# A minibinder against BCTnown

A tyrosine on an exposed strand edge marks this site on BCTnown, a protein from Gammaproteobacteria, with short helices and a lysine-bearing loop nearby. All structures and binding outcomes here are computational estimates, and none has been measured.

Target sequence: MSLTKITEAKISALFNETGAFYAFSQKQLNEKKVDGVKYASLGGGLICPLSEAEKVNIGINTIYKNGIQEDIEINGIEGIIKRELFNYECFYTGEIDDCVDALESYEITQEEILAVFLKLRPTVDV

Starting binder, 87 residues: GESSDIEADVPARRVKEDGESYYAFLVNIRFGGRFFTFPFVLDDDDVVSFSGDPKAPLEEFGLSEEEWFELTAIAYVLIYEFLERLN

Folding the sequences together gives this model.
């Protein structure tokens, strides 16, 4: 189970409540924006009504912080590292950098990730 | 006081280049005893966004991701309040 799966229902509810949406092109922005409303860009294609930007920022941060805690409680640290090592194909590439970046918010160190990588590498069929 | 001392100091002016126009904002924020000035723009699609170097808040100013999220939330409140006062 991924962090996305843990958080998606709450993110969807926040977006429905605030009018937040993703737009990755001018066409998508035009389809979703409402005339007369000013928007904020929160990065990564995330757009919301300017009046809701604080609520969206705080809400997303809270949802992901709580989701990380839930993920740790459900899966454990080693389980999370293993999941992300496979998610980023680290055993195929021989590099753990994407996994290190992905797990920074979990406060899981590069050393912890490397230890699990090396432990599992002999058993993984690439 | 203990809250951020915040000011959106705004020449909301049109910046024209190669058929594009923007409105520019300078957001002055006191946060954690530090003072920042961050540029934002309102584009022709009515979208406000940070217009500085996207790496600068974390790499040059030493902000954590959480601090930067908090500052941008404050900035957007100030910009919204400023725009509402213009009407």
């Amino acid at each position: 189970m991924s962090l996305t799966k843990i958080t998606e229902a709450k993110i969807s509810a926040l977006f429905n409540e605030t009018g937040a949406f993703y737009a990755f092109s001018q066409k998508q922005l035009n389809e979703k924006k409402v005339d007369g409303v000013k928007y904020a860009s929160l990065g990564g294609g995330l757009i919301c009504p300017l009046s809701e930007a604080e609520k969206v920022n705080i809400g997303i941060n809270t949802i992901y912080k709580n989701g990380i805690q839930e993920d740790i409680e459900i899966n454990g640290i080693e389980g999370i590292i293993k999941r992300e090592l496979f998610n980023y194909e680290c055993f195929y590439t021989g590099e753990i950098d994407d996994c290190v970046d992905a797990l920074e918010s979990y406060e899981i160190t590069q050393e912890e990730i490397l230890a699990v990588f090396l432990k599992l590498r002999p058993t993984v069929d690439v | 006081g203990e809250s951020s001392d915040i000011e959106a100091d705004v020449p909301a002016r049109r910046v024209k280049e190669d058929g594009e126009s923007y409105y520019a904002f300078l957001v002055n924020i006191r946060f954690g005893g530090r003072f920042f000035t961050f540029p934002f723009v309102l584009d022709d699609d009515d979208v406000v966004s940070f217009s500085g170097d996207p790496k600068a808040p974390l790499e040059e100013f030493g902000l954590s991701e959480e601090e930067w999220f908090e500052l941008t939330a404050i900035a957007y409140v100030l910009i919204y309040e400023f725009l509402e006062r213009l009407n």

Initially, binder Asp46 and Val48 pair their backbones with the target strand at Tyr39 and Ser41, while the binder's second helix lies against target Leu50, Ala53, Glu54 and Asn57. Each mutant is built on and compared with the template, the best design so far.

1. Ser49 to Ala, Thr72 to Trp and Ile79 to Phe are together predicted to weaken binding sharply. No reliable complex emerges. Thr72 hydrogen-bonds to target Asn57 in the template, while the other two only graze the target. The larger rings may crowd the interface, but no mutation is isolated.

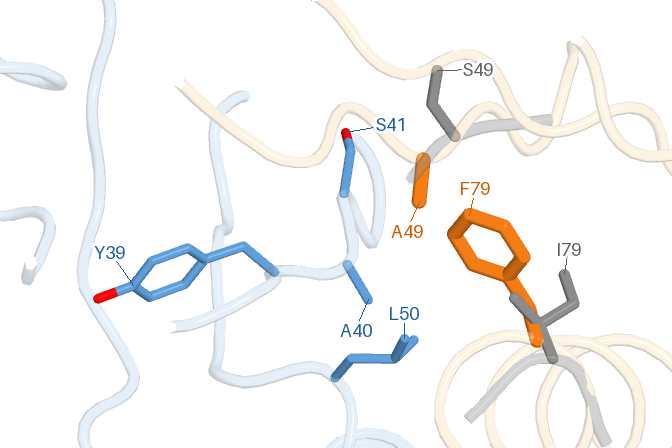
Ser49 to Ala and Ile79 to Phe, overlaid on the template pose near target Tyr39, Ser41 and Leu50, with old side chains gray, new ones orange and target residues blue. The close-ups each come from a single predicted structure, whose polar contacts are dashed; the description keeps to bonds found in a majority of the models.

2. Ala73 to Ile with Leu83 to Phe ranks higher and becomes the template. Ile73 adds target Ala53 to its contacts with Glu54 and Asn57, and Phe83 reaches target Leu50 as well as Lys38. Better hydrophobic filling plausibly outweighs the losses, which include binder Glu66's salt bridge to target Lys65.

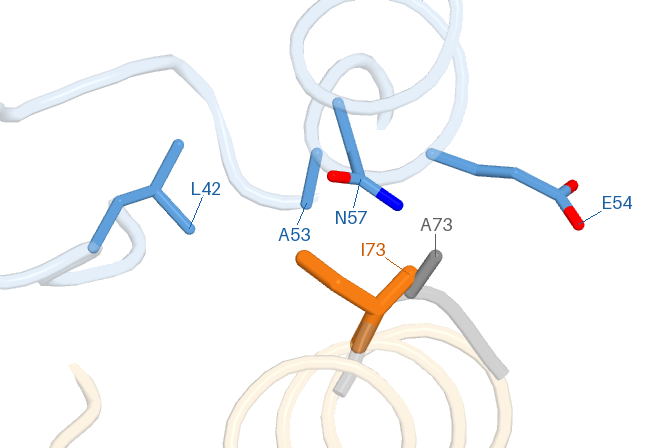
Ala73 to Ile beside target Ala53, Glu54 and Asn57.

3. Ser4 to Asp with Asp45 to Ser is far inferior by the score. Position 4 makes no lasting contact either way. Ser45 keeps the hydrogen bond to target Gln26 but gives up the salt bridge to Lys33, and packing shifts elsewhere. These contacts do not settle the cause.

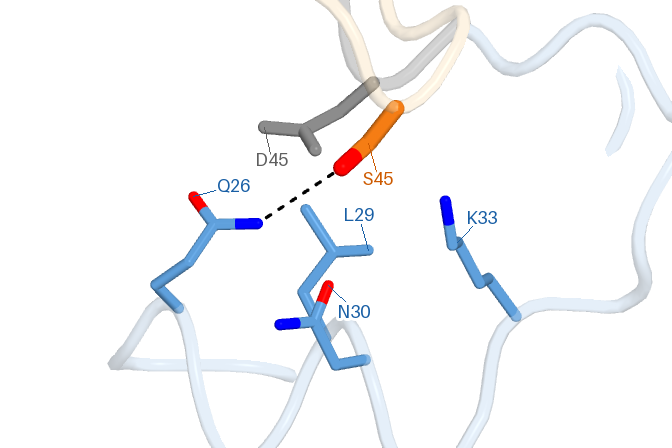
Asp45 to Ser near target Gln26, Leu29 and Lys33.

4. Changing binder Leu42 to Met and Asp45 to Asn is computed to be strongly unfavorable. Binder Leu42 normally rests on target Lys38, and Asp45 pairs its charge with target Lys33. The mutant cannot be placed dependably, so their contributions remain unclear.

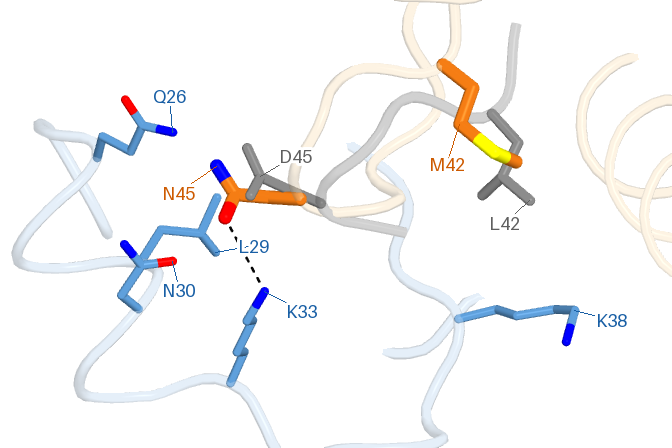
Binder Asp45 to Asn and Leu42 to Met near target Gln26, Lys33 and Lys38.

5. With Asp45 to Tyr and Tyr76 to Val, the design ranks much lower. Its binding mode is unresolved. Tyr76 spans target Ala40, Ser41, Leu42, Leu50 and Ala53, a largely nonpolar patch that valine is probably too short to cover, though Tyr45 may also contribute.

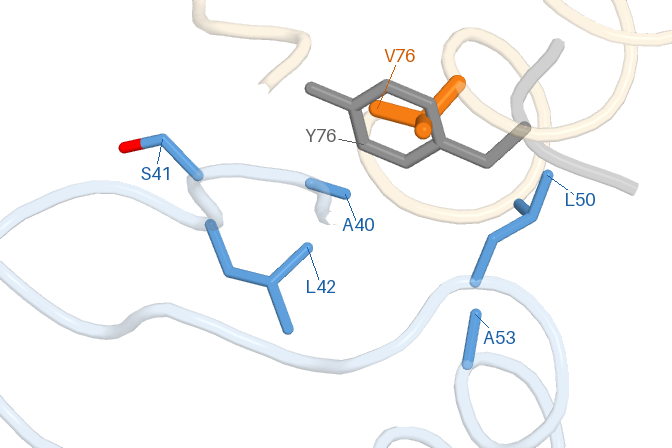
Tyr76 to Val against target Ala40, Leu42, Leu50 and Ala53.

6. The mutant carrying Phe69 to Leu and Tyr80 to Arg is predicted to bind much more weakly. Leu69 keeps contact with target Asn57 but loses target Leu42. Arg80 still lies on target Leu50 and Ser51 and adds a hydrogen bond to the Ser51 backbone, so an extra bond is no guarantee of improvement.

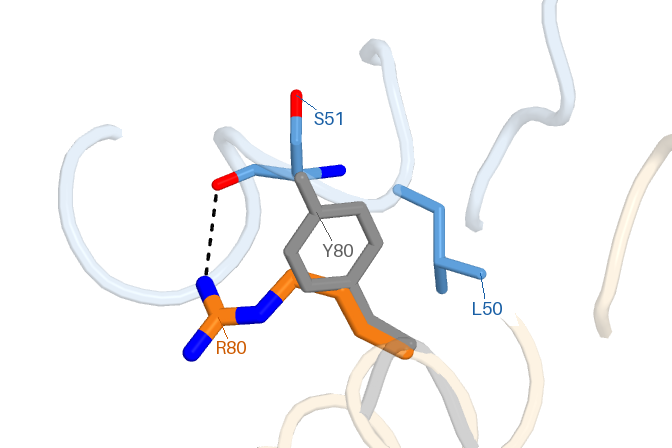
Tyr80 to Arg beside target Leu50 and Ser51.

7. Asp45 to Gln, Asp46 to Tyr and Tyr80 to Val together rank far lower. The model finds no convincing arrangement. Two neighboring acids facing the target's lysine-rich loop disappear, along with the ring over target Leu50, and any of these changes could matter.

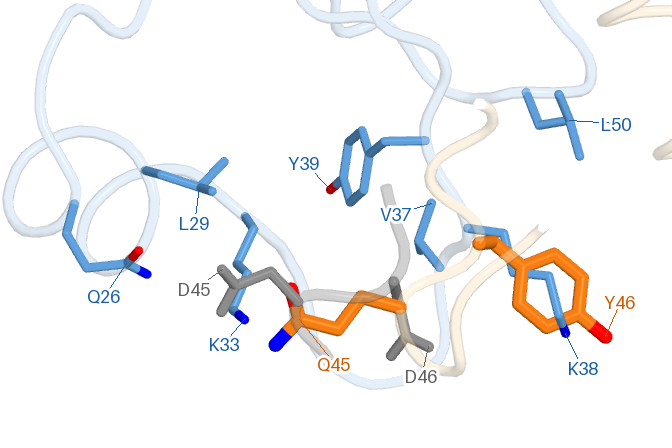
Asp45 to Gln and Asp46 to Tyr, overlaid on the template pose near target Lys33, Lys38 and Tyr39.

8. Phe69 to Leu, Ile73 to Leu and Val77 to Leu leave predicted binding about unchanged, and the template stays. Leu73 preserves isoleucine's contacts, while Leu77 loses touch with target Glu54. Leu69 again gives up target Leu42, and its tolerance here suggests that Arg80 was the problem in mutant 6.

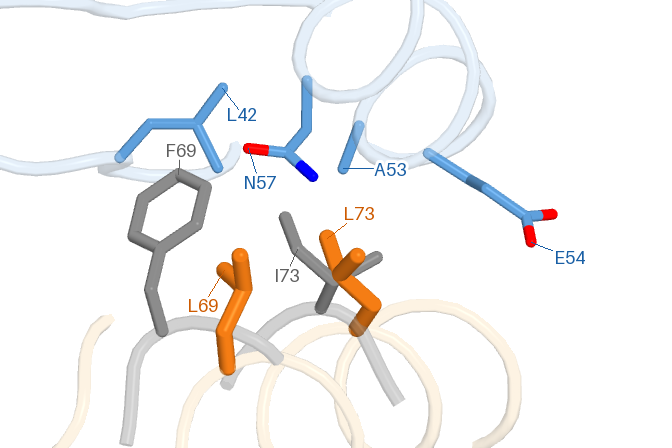
Ile73 to Leu and Phe69 to Leu near target Leu42, Ala53, Glu54 and Asn57.

9. Val47 to Trp with Ile79 to Met is computed to be highly unfavorable. No trustworthy complex is obtained. Val47 nestles among target Leu29, Tyr39 and Ser41, where tryptophan may be too bulky. Ile79 only brushes target Leu50, making it the less likely cause.

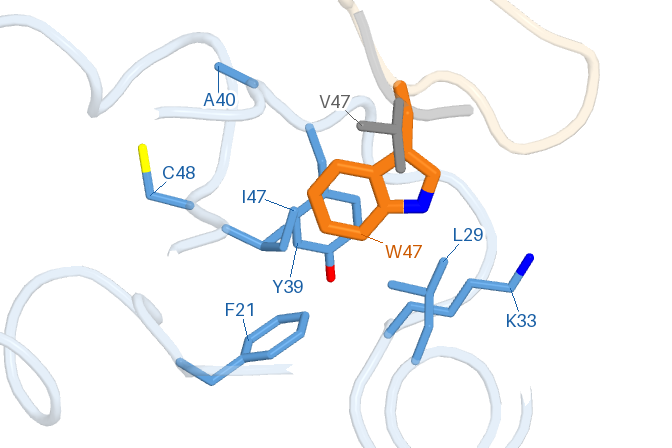
Val47 to Trp, overlaid on the template pose near target Leu29, Tyr39 and Ile47.

10. Combining Val48 to Thr, Ile73 to Met and Phe83 to Leu is predicted to weaken binding greatly. The binder has no well-defined placement. Threonine can still pair backbones but would put a hydroxyl near target Leu50, and the other mutations replace both residues gained in mutant 2.

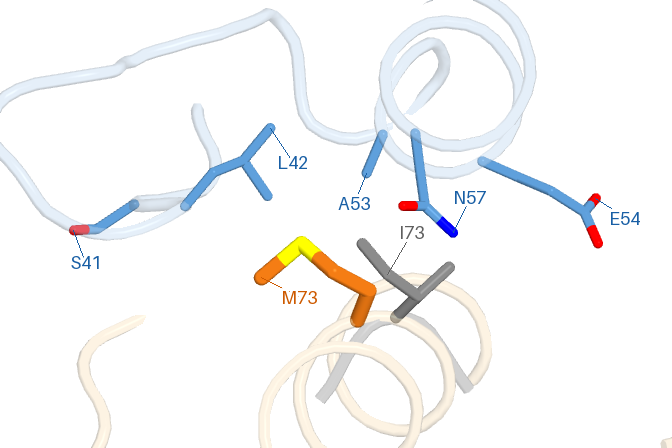
Ile73 to Met, overlaid on the template pose beside target Ala53, Glu54 and Asn57.

11. Glu2 to Leu, Phe69 to Gln and Tyr80 to Asp give a mutant that is superior by the score, and all three carry forward. Position 2 has no stable contact. Gln69 trades packing on target Leu42 and Asn57 for a hydrogen bond to Asn57, a natural pairing of amides. Asp80 still touches target Leu50 and Ser51. The contrast with Arg80 hints at a preference for negative charge, but the credit cannot be divided.

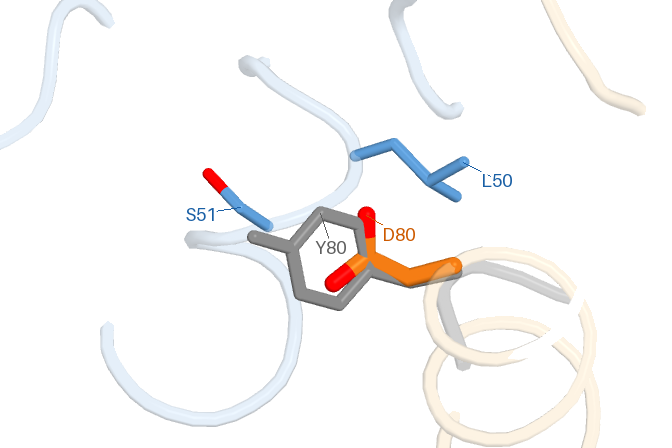
Tyr80 to Asp beside target Leu50 and Ser51.

12. Against this new template, Asp46 to Ile, Tyr76 to Asn and Phe83 to Trp rank much lower. The complex is too uncertain to read. Small, polar asparagine probably covers the patch around target Leu50 poorly, though changes beside target Tyr39 and Lys38 accompany it.

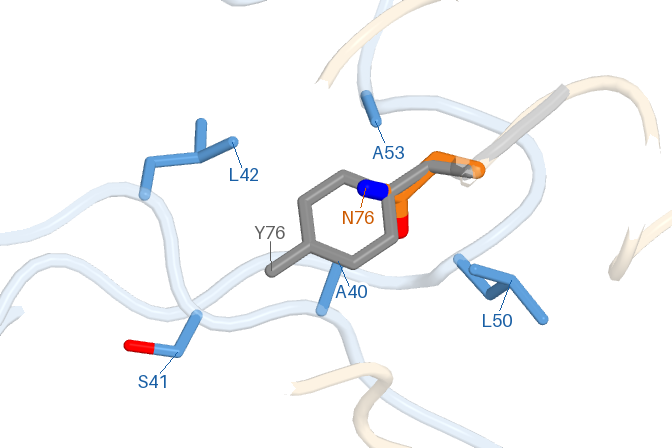
Tyr76 to Asn, overlaid on the template pose against target Ala40, Leu42 and Leu50.

13. Ser4 to Asp, Lys16 to Glu and Tyr76 to Phe rank about level with the template, which is retained. The first two make no persistent contacts. Phe76 covers the same five target residues without the hydrogen bond to the Ser41 backbone, suggesting that the ring matters more than its hydroxyl.

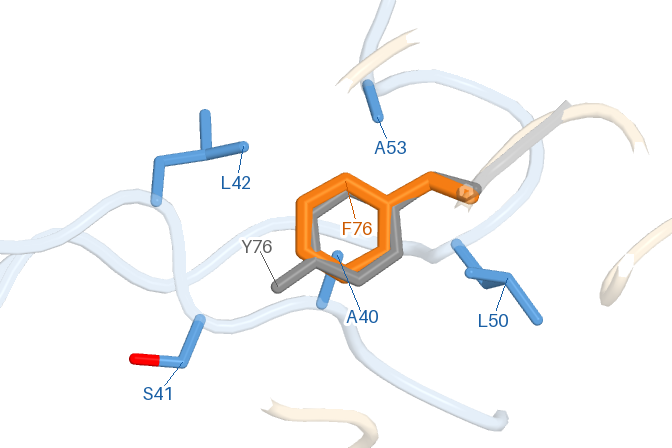
Tyr76 to Phe against target Ala40, Ser41, Leu42 and Leu50.

14. Val47 to Asn with Val48 to Lys is predicted to bind far more weakly. No credible pose remains. The valines pack against target Leu29, Tyr39 and Leu50, so polar replacements would likely be costly to bury and could loosen the strand pairing.

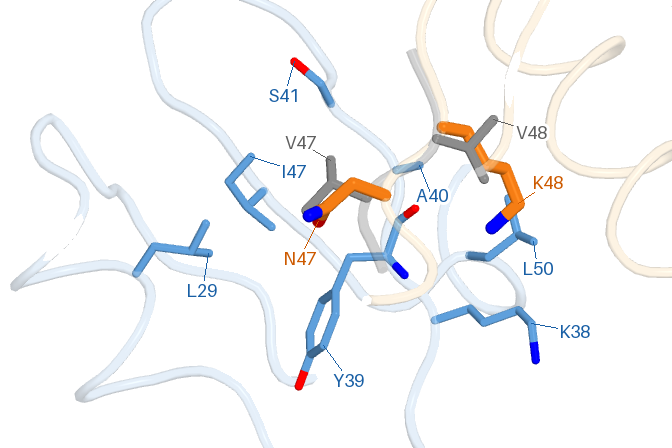
Val47 to Asn and Val48 to Lys, overlaid on the template pose near target Leu29, Tyr39 and Leu50.

15. Tyr76 to Phe with Leu78 to Val makes little difference to the ranking and is not adopted. Position 78 stays clear of the target. Phe76 again keeps the ring's packing without the hydrogen bond, and binder Val47 loses contact with target Tyr39 at no evident cost.

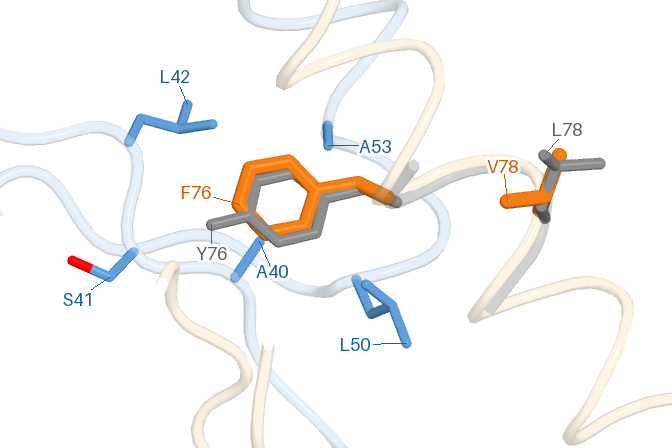
Tyr76 to Phe and Leu78 to Val, with target Ser41, Leu42, Leu50 and Ala53.

16. Asp46 to Val, Ile73 to Tyr and Tyr76 to Ser are markedly inferior by the score. The binder's position is unresolved. As with valine and asparagine, serine at 76 removes the ring from the nonpolar patch. Tyr73 might also crowd target Ala53 and Asn57.

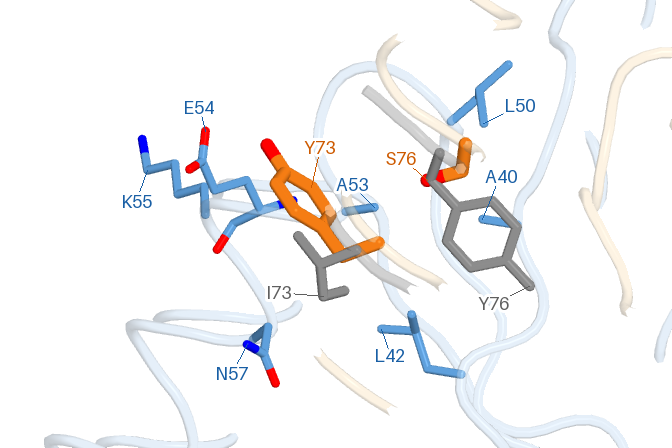
Ile73 to Tyr and Tyr76 to Ser, overlaid on the template pose near target Leu42, Leu50, Ala53 and Asn57.

17. For Asp45 to Ser with Tyr76 to Phe, predicted binding is essentially the same, so the template stands. Phe76 packs as before. Ser45 loses the salt bridge to target Lys33 and contact with Leu29, but keeps hydrogen bonds to target Gln26 and Lys33. The salt bridge thus looks dispensable here. Since Asp4 is also tolerated on this template, mutant 3's drop remains unexplained.

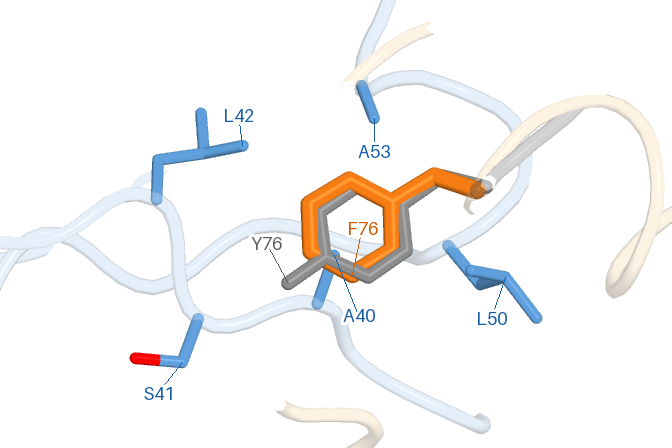
Tyr76 to Phe beside target Ala40, Ser41, Leu50 and Ala53.

18. Val48 to Pro with Phe83 to Tyr is computed to be very unfavorable. It yields no dependable complex. Val48 hydrogen-bonds through its backbone to target Tyr39 and Ser41, and proline, lacking an amide hydrogen, probably breaks that pairing. The effect of Tyr83 near target Lys38 and Leu50 cannot be separated.

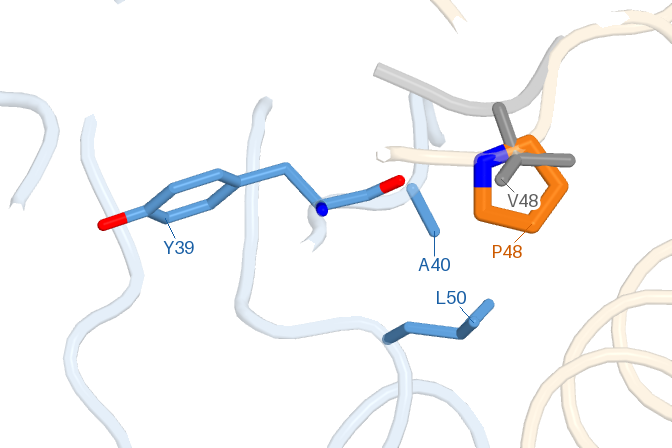
Val48 to Pro, overlaid on the template pose beside target Tyr39, Ala40 and Leu50.

The best design is mutant 11, which ranks far above the start and has a confidently predicted interface. It carries Glu2 to Leu, Phe69 to Gln, Ala73 to Ile, Tyr80 to Asp and Leu83 to Phe.

Final binder: GLSSDIEADVPARRVKEDGESYYAFLVNIRFGGRFFTFPFVLDDDDVVSFSGDPKAPLEEFGLSEEEWQELTIIAYVLIDEFFERLN

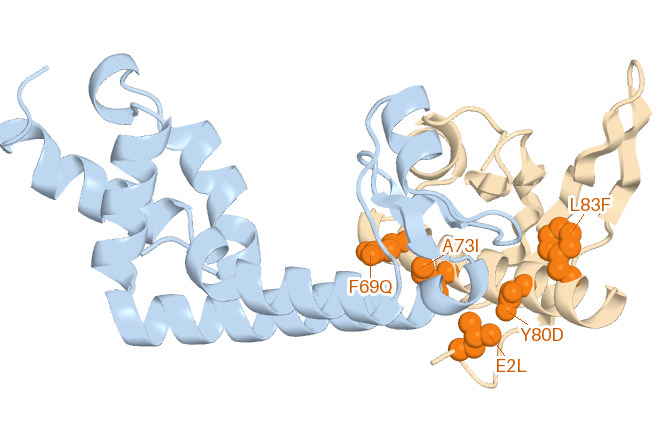
The final complex, with the target pale blue, the binder pale orange and side chains that differ from the start as orange spheres.

The predictions favor a binder that pairs its backbone at 46 and 48 with target Tyr39 and Ser41, keeping compact hydrophobic side chains at 47 and 48. They favor Tyr or Phe at binder 76 over the target patch of Ala40, Leu42, Leu50 and Ala53, flanked by Ile or Leu at 73 and Phe at 83. At the edges, Asp45 facing target Gln26 and Lys33, Gln69 facing Asn57 and Asp80 beside Ser51 all fit, and Ser can serve at 45 on the final template. Because mutations came in groups, the cautions are inferences: avoid removing the ring at 76, putting Arg at 80, replacing Asp46 with a hydrophobic residue, or introducing bulky, polar or proline residues at 47 and 48.